# Mutating a minibinder against a Selenomonas PTS IIA component

The target is the Glc-family PTS system IIA component from Selenomonas.

Target sequence: MQVIVGLSVPQVRGYFDALLKGESIAPGEGEDTSAKTAAAVDLSMKLDACISGQLIDMSEVKDDMFSQKMMGDGVAIEPTGDTVVAPADAEVTMVMEESLHAIGLRFANGAELLIHIGIDTVKLNGRGFQLLTTQGAHVKQGEPLIRFDPQVIRDAGYQTTVIMAVTNSADYPQMKKKPDQTVAASETPVLTF

Starting binder: MRRRLSRSRRERRRRVIARMLLRGYRRIYEYMRRNGILSEEARDEALARFIEHHADFFQELFR

In silico complex, binder last:
Amino acid sequence: MQVIVGLSVPQVRGYFDALLKGESIAPGEGEDTSAKTAAAVDLSMKLDACISGQLIDMSEVKDDMFSQKMMGDGVAIEPTGDTVVAPADAEVTMVMEESLHAIGLRFANGAELLIHIGIDTVKLNGRGFQLLTTQGAHVKQGEPLIRFDPQVIRDAGYQTTVIMAVTNSADYPQMKKKPDQTVAASETPVLTF
Amino acid sequence: MRRRLSRSRRERRRRVIARMLLRGYRRIYEYMRRNGILSEEARDEALARFIEHHADFFQELFR
């Protein structure tokens, strides 16, 4: 099968190959973005658990795309709670307005975080999810972002695992992940920079 | 005014999604290169799985 959701694989390959060719990265010249300034990247900060539950390393997620860090390094939480909160003060850079299962955040140090609720949960088309914020909002640590019904996810046969993937983690080799433990939303640090 | 803001939010969303997916695309290529997997068929199969896994991100990007 070469067509997925109305897209052909060659079309997608061509798009990304063109973007990669359009990037001009000469040594010392391609590093100048506001999100990637040397001072901002080195800013010490922490991200707290976005939901209460059991913290696991990204490599332990039962889904190869996340566990192989294709969306970035980070952590995941097997949730006991039902509300995803901001892990630190952030800008909400992306919300998925129909499926509601994923949200993107940007922090003061330029790190970009994808919070992805569950595995394959895009297929629920928003059923069981409630968006509590808006794209473009500036949110405070602990502010509710998305509420979801874990039973809806489980009844559909999907994992409830909540992913916290730093999509630009390659820019943060200093990032440290906390070991497996029980965590409380907005209270327990899970990532430090 | 409201239509302009909605278009602007969608365009900003698309740019965030594009960066995120491009990073994933690059990681797939790097993984395959490191492991000696150079066939176009294997790369396209991995990309197909990536697209399917993140279907609504790709739909939003190409809508």

All structures and binding effects here were computed, not measured.

## Round 1: p.Phe62Ile

Under p.Phe62Ile, predicted affinity fell. Phe62, in the binder's third helix, had rested against target Leu7 and Tyr15, whereas Ile reached only Leu7. The shorter side chain probably could not span both, and Phe stayed.

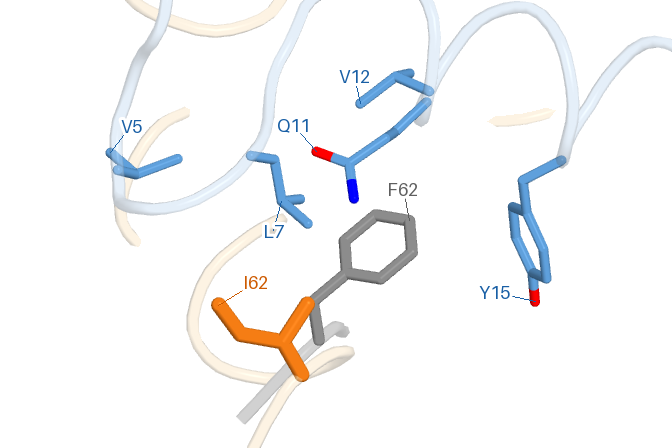
p.Phe62Ile near target Leu7 and Tyr15, with the old side chain gray, the new one orange and target residues blue. The close-ups each come from a single predicted structure, whose polar contacts are dashed; the text goes by what most predictions agree on, which may be fewer bonds.

## Round 2: p.Arg3Val + p.Arg9Gln

In this model, p.Arg3Val + p.Arg9Gln appeared to improve binding. Arg3, in the N-terminal loop, had no stable contact, while Val settled against target Glu97 and Leu131. Binder Leu5 also gained a backbone hydrogen bond to target Glu97, and Gln9 preserved its position's backbone bond to target Gln135. A better-seated N-terminus may explain the gain, though neither mutation was tested alone. This became the parent.

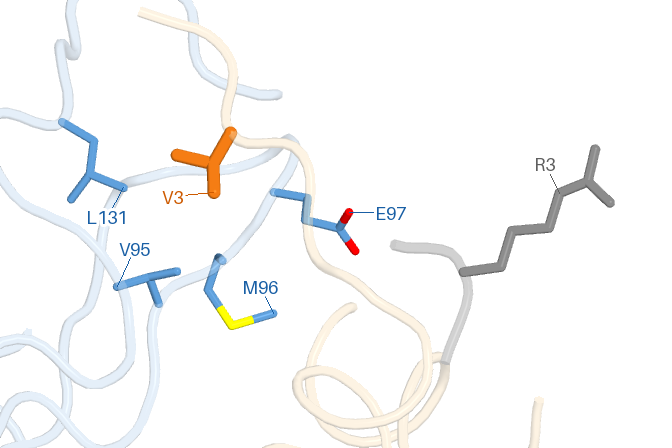
p.Arg3Val beside target Glu97 and Leu131, with the old binder overlaid on the new pose.

## Round 3: p.Val3Ile + p.Arg15Glu + p.Leu21Phe + p.Phe50Trp

The p.Val3Ile + p.Arg15Glu + p.Leu21Phe + p.Phe50Trp variant lost predicted strength against the parent. Ile3 and Trp50 kept their predecessors' partners, and Phe21 added target Met71, but Glu15 gave up the contact with target Pro27 and Gly28. No single culprit could be identified, and all four were dropped.

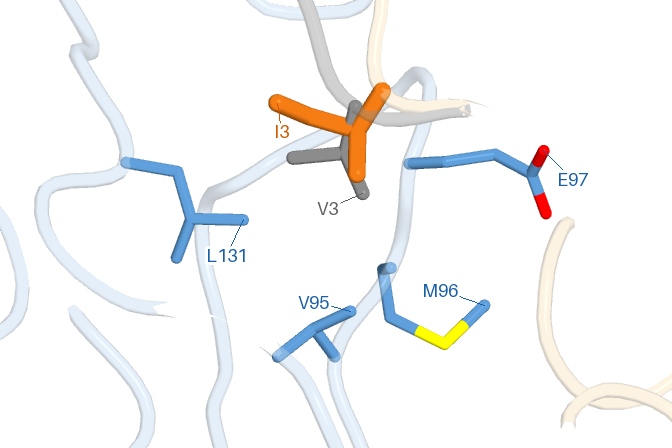
p.Val3Ile next to target Glu97 and Leu131.

## Round 4: p.Ile51Val

For p.Ile51Val, the computed verdict was a loss. Ile51, in the binder's second helix, had touched target Ile4, Val9 and Val12, and Val retained only Val12. One carbon fewer seemingly left this hydrophobic patch underfilled, so Ile remained.

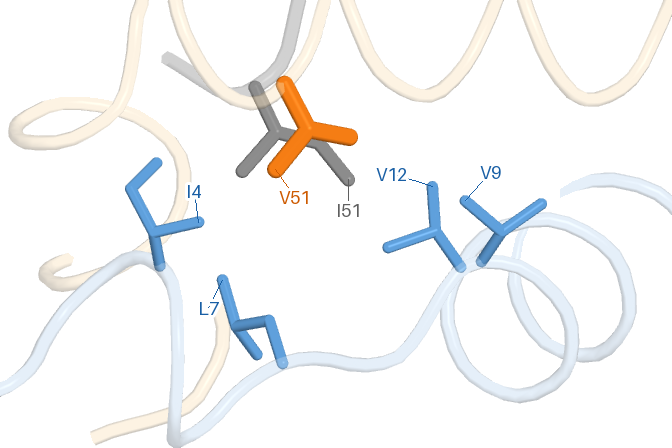
p.Ile51Val among target Ile4, Val9 and Val12.

## Round 5: p.Ala18Arg

Introduced into the binder's first helix, p.Ala18Arg left predicted affinity about the same. Ala had only grazed target Phe16, while Arg reached target Leu19 and formed a salt bridge with Glu29. Exposed ion pairs often yield little because water competes for both charges. The parent stood.

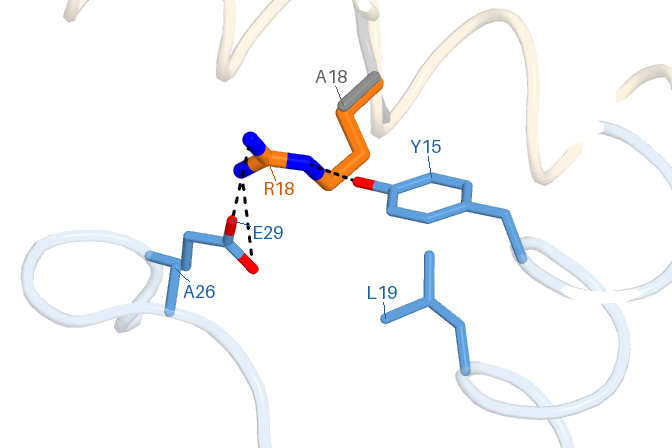
p.Ala18Arg near target Leu19 and Glu29.

## Round 6: p.Val16Thr + p.Gly24Trp

p.Val16Thr + p.Gly24Trp rendered the binder far less potent in the prediction. Thr16 loosened the contact with target Thr93. Trp24 pressed against target Met70 and Met71, where Gly had only brushed Met70, and binder Leu5 and Gln9 lost their backbone hydrogen bonds. The bulky ring may have displaced the first helix, although Thr16 could share the blame. Both were discarded.

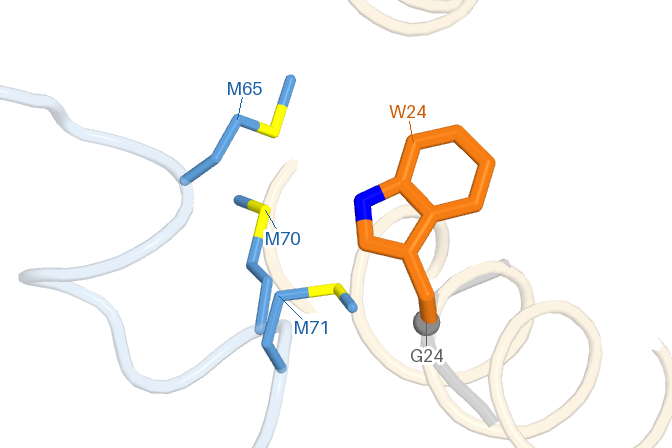
p.Gly24Trp beside target Met70 and Met71.

## Round 7: p.Gly24Ala

Under p.Gly24Ala, modelled affinity rose. The new methyl only lightly touched target Met70 and Met71, and binder Gln9 gained a hydrogen bond to the backbone of target Gln135. Ala favors a helix more than Gly does, so it may have steadied the binder without the crowding suspected for Trp. It was carried forward.

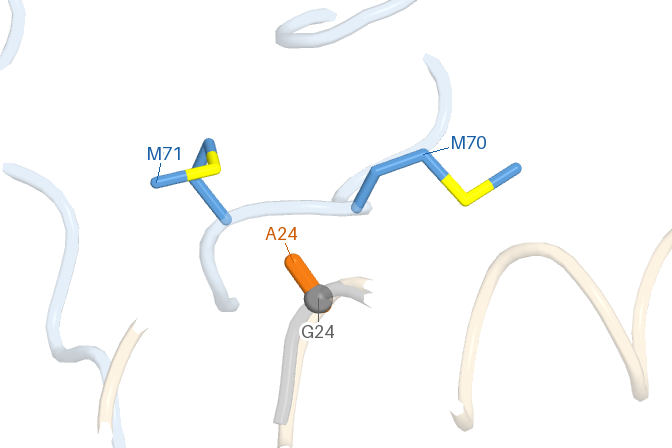
p.Gly24Ala facing target Met70 and Met71.

## Round 8: p.Met1Gln

In this model, p.Met1Gln left binding roughly unchanged. Met1 had no lasting partner, whereas Gln lay against target Leu100, Gln130 and Leu131 and hydrogen-bonded to the Leu131 backbone. Pinning a mobile chain end may cost as much as it returns. Met stayed.

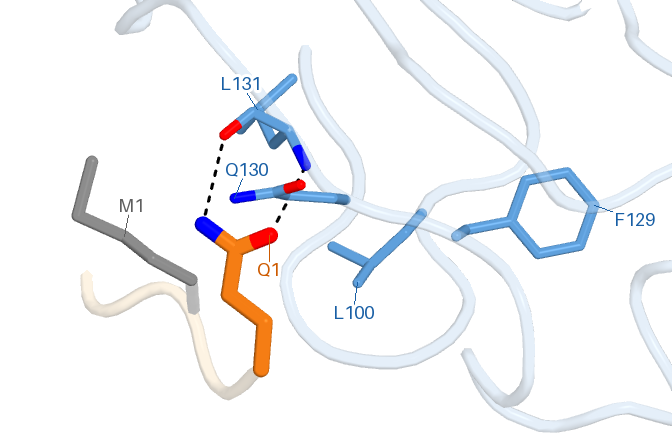
p.Met1Gln near target Leu100, Gln130 and Leu131.

## Round 9: p.Met1Phe + p.Arg10His + p.Leu21Val + p.His53Trp

The predicted interaction of p.Met1Phe + p.Arg10His + p.Leu21Val + p.His53Trp was much weaker than the parent's. Phe1 and His10 hardly engaged the target, and Val21 still met target Phe16. His53, in the second helix, had hydrogen-bonded to target Asp63 and contacted Met65 and Phe66, but Trp kept only Met65. That is a plausible cause, though it was not isolated. None was kept.

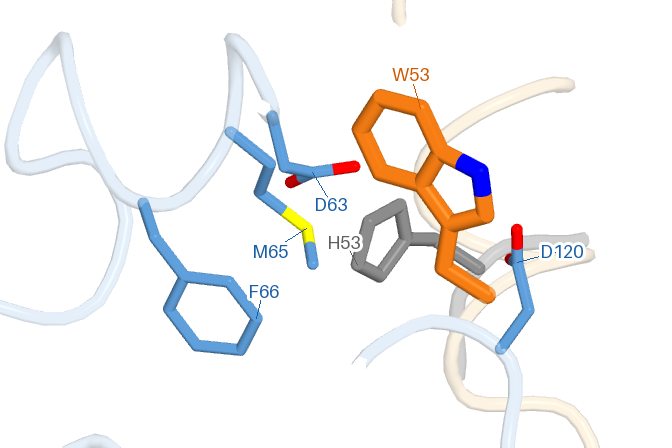
p.His53Trp near target Asp63, Met65 and Phe66.

## Round 10: p.Arg13Lys

For p.Arg13Lys, the computed verdict was neutral. Like Arg, Lys lay along target Met94, hydrogen-bonded to the Val95 backbone and paired with Glu97. Either long, positive side chain apparently suited this first-helix site, and Arg was retained.

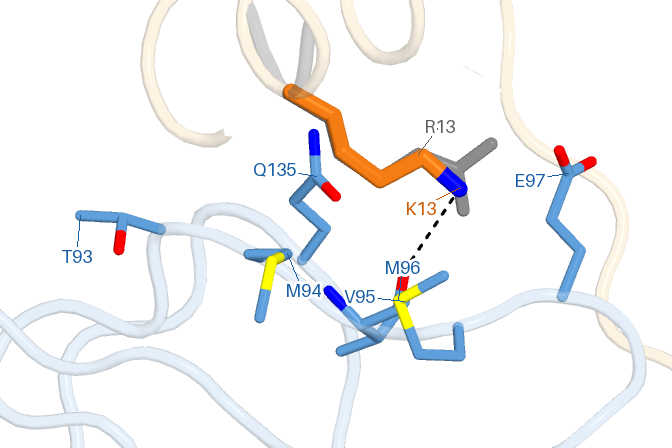
p.Arg13Lys beside target Met94, Val95 and Glu97.

## Round 11: p.Arg15Trp + p.Leu22Trp

Introduced together, p.Arg15Trp + p.Leu22Trp compromised predicted affinity. Trp15 extended its position's contact from target Pro27 to Gly28 and Glu31. Trp22 kept target Phe16 and Leu19 but lost Leu20, perhaps fitting that helical surface less well than Leu. Their separate effects were unresolved, and the parent stood.

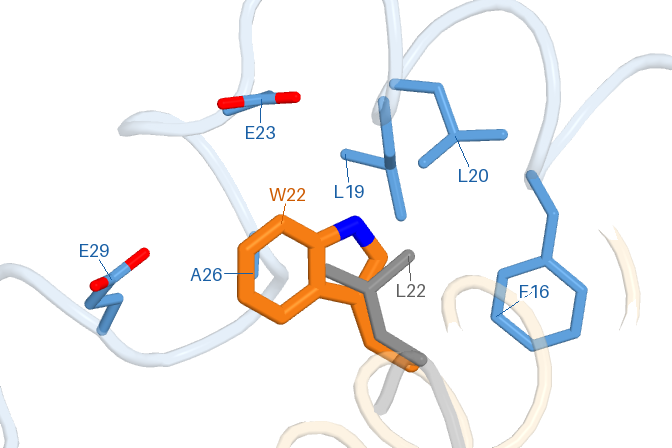
p.Leu22Trp near target Phe16, Leu19 and Leu20.

## Round 12: p.Tyr25Leu + p.Tyr31Phe

p.Tyr25Leu + p.Tyr31Phe made the modelled binder less potent. Tyr25 had covered target Phe16 and Leu20 and hydrogen-bonded to Asp17, while Leu kept only Phe16. Phe31 held target Met70 but lost Gln68. Both mutations removed a hydroxyl from the first helix, and either could have mattered. The tyrosines stayed.

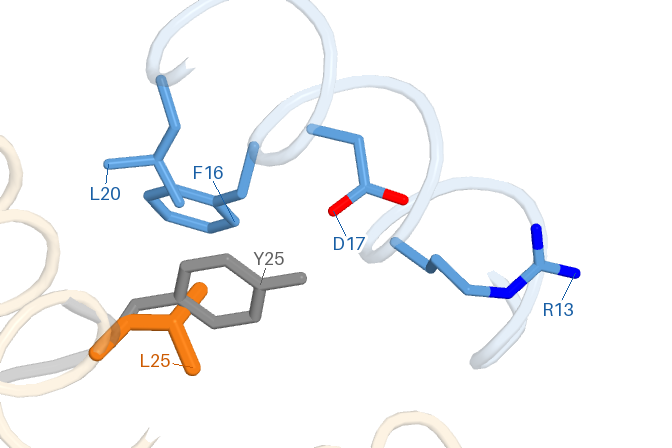
p.Tyr25Leu near target Phe16, Asp17 and Leu20.

## Round 13: p.Arg13Gln + p.Leu22Ala + p.Arg27Asn + p.Phe57Glu

Under p.Arg13Gln + p.Leu22Ala + p.Arg27Asn + p.Phe57Glu, predicted affinity declined. Gln13 lost the salt bridge to target Glu97, Ala22 let go of target Leu19 and Leu20, and Asn27 lost the hydrogen bond to the target Thr167 backbone. Phe57 had nestled among target Met94, Met96, Ala102 and Leu114, a greasy site ill-suited to a charge, and Glu kept only Met96. Any of these could have contributed, and all were rejected.

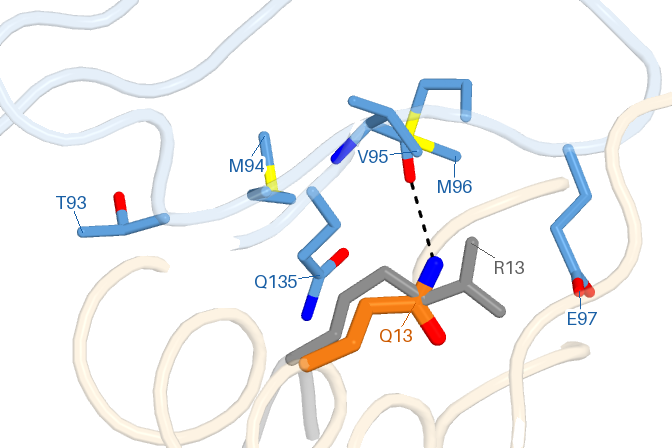
p.Arg13Gln near target Val95, Glu97 and Gln135.

## Round 14: p.Arg15Met + p.Leu61Met

In this model, p.Arg15Met + p.Leu61Met appeared to weaken binding. Met15 lost target Pro27, and Met61, in the third helix, kept target Phe16 but lost Tyr15. The Pro27 contact had also vanished in neutral rounds, which tentatively points to position 61. Neither was adopted.

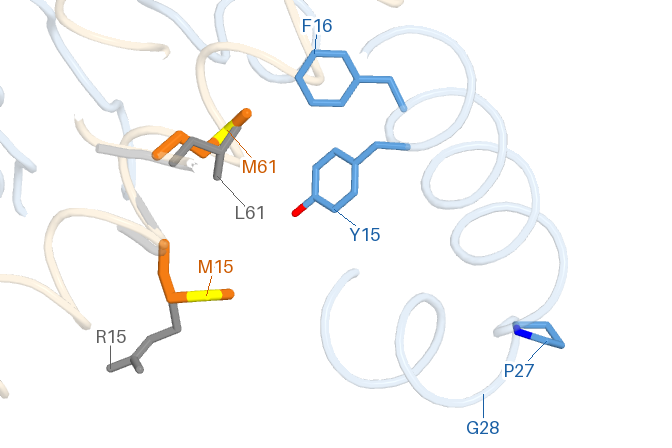
p.Leu61Met and p.Arg15Met with target Tyr15, Phe16, Pro27 and Gly28.

## Round 15: p.Arg19Met + p.Arg23Ile

The p.Arg19Met + p.Arg23Ile variant lost a great deal of predicted strength. Both first-helix arginines had formed salt bridges with target Glu112, and Arg23 had also touched target Asn168. The variant could not be placed reliably, so its contacts are unknown. Leaving Glu112 without either partner may have been the problem, and the parent was kept.

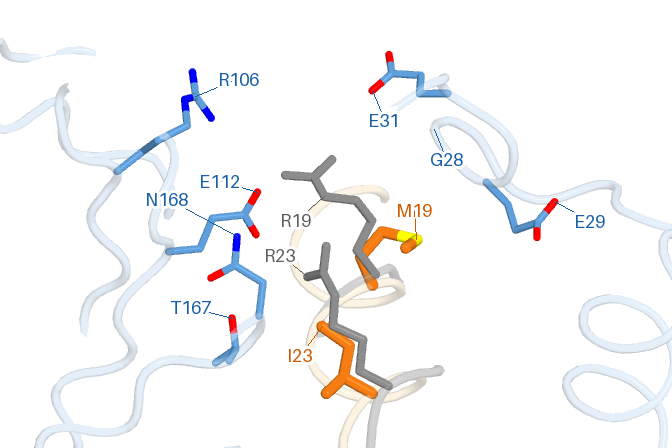
p.Arg19Met + p.Arg23Ile near target Arg106, Glu112 and Asn168, overlaid on the parent's pose.

## Round 16: p.Ala18Arg + p.Met32Phe + p.Phe50Trp + p.His54Phe

For p.Ala18Arg + p.Met32Phe + p.Phe50Trp + p.His54Phe, the computed verdict was a gain. Arg18 touched target Leu19, and position 32 still had no steady contact. Trp50 added target Phe16 to Met65, while Phe54, in the loop before the third helix, added target His116 to Phe66 and Met71.

Fuller aromatic packing is a reasonable explanation. Arg18 had been neutral alone and Trp50 had appeared in a losing set, which hints at Phe54 without isolating it. All four entered the parent.

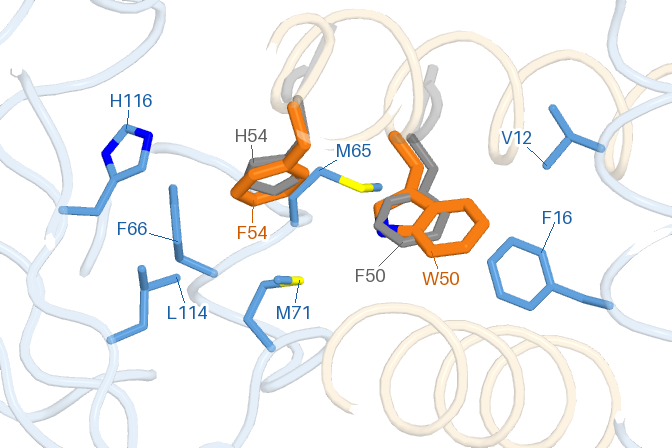
p.His54Phe and p.Phe50Trp among target Phe16, Met65, Phe66, Met71 and His116.

## Round 17: p.Arg19Gln

Introduced into this parent, p.Arg19Gln roughly conserved predicted affinity. Gln, only skimming target Glu23 and Glu31, gave up the Glu112 salt bridge but also removed a positive charge near target Arg106. These effects may have cancelled, with binder Arg23 still available to pair with Glu112. The parent was unchanged.

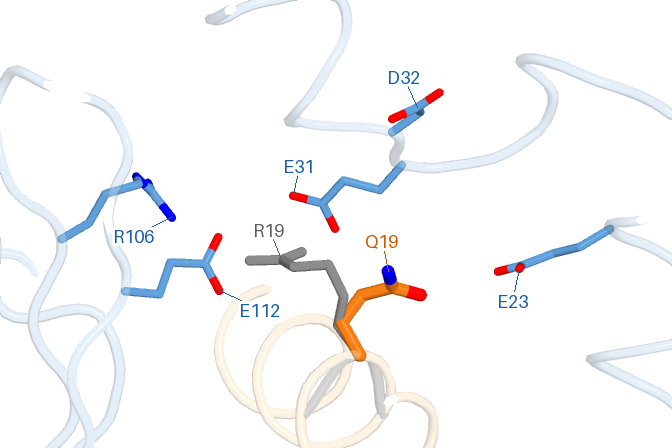
p.Arg19Gln near target Glu23, Glu31, Arg106 and Glu112.

## The best design and what the target wants

The round 16 design was the best, with a confidently modelled interface and far better predicted binding than the start. It carried p.Arg3Val + p.Arg9Gln + p.Ala18Arg + p.Gly24Ala + p.Met32Phe + p.Phe50Trp + p.His54Phe.

Final sequence: MRVRLSRSQRERRRRVIRRMLLRAYRRIYEYFRRNGILSEEARDEALARWIEHFADFFQELFR

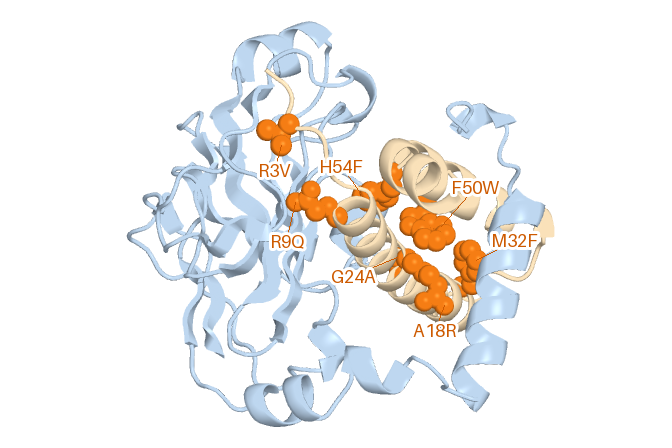
The final complex, with the target pale blue, the binder pale orange and side chains that differ from the start as orange spheres.

The predictions favor well-fitted hydrophobic side chains: Ile51 against target Val9 and Val12, Phe62 across target Leu7 and Tyr15, and a small Ala24 facing target Met70. Single mutations support those three. Evidence from combinations more tentatively favors leucines at binder positions 22 and 61, and aromatics at 50, 54 and 57 against the target's methionine-rich surface.

Among polar contacts, the predictions favor Arg or Lys at binder position 13 for target Glu97 and, less directly, Arg23 for target Glu112, Tyr25 for target Asp17 and His53 for target Asp63. They discourage shortening residues 51 or 62, and probably also adding bulk at 24, putting a charge at 57 or removing both partners of target Glu112. Extra peripheral contacts from position 1 or 18 alone brought no clear predicted benefit.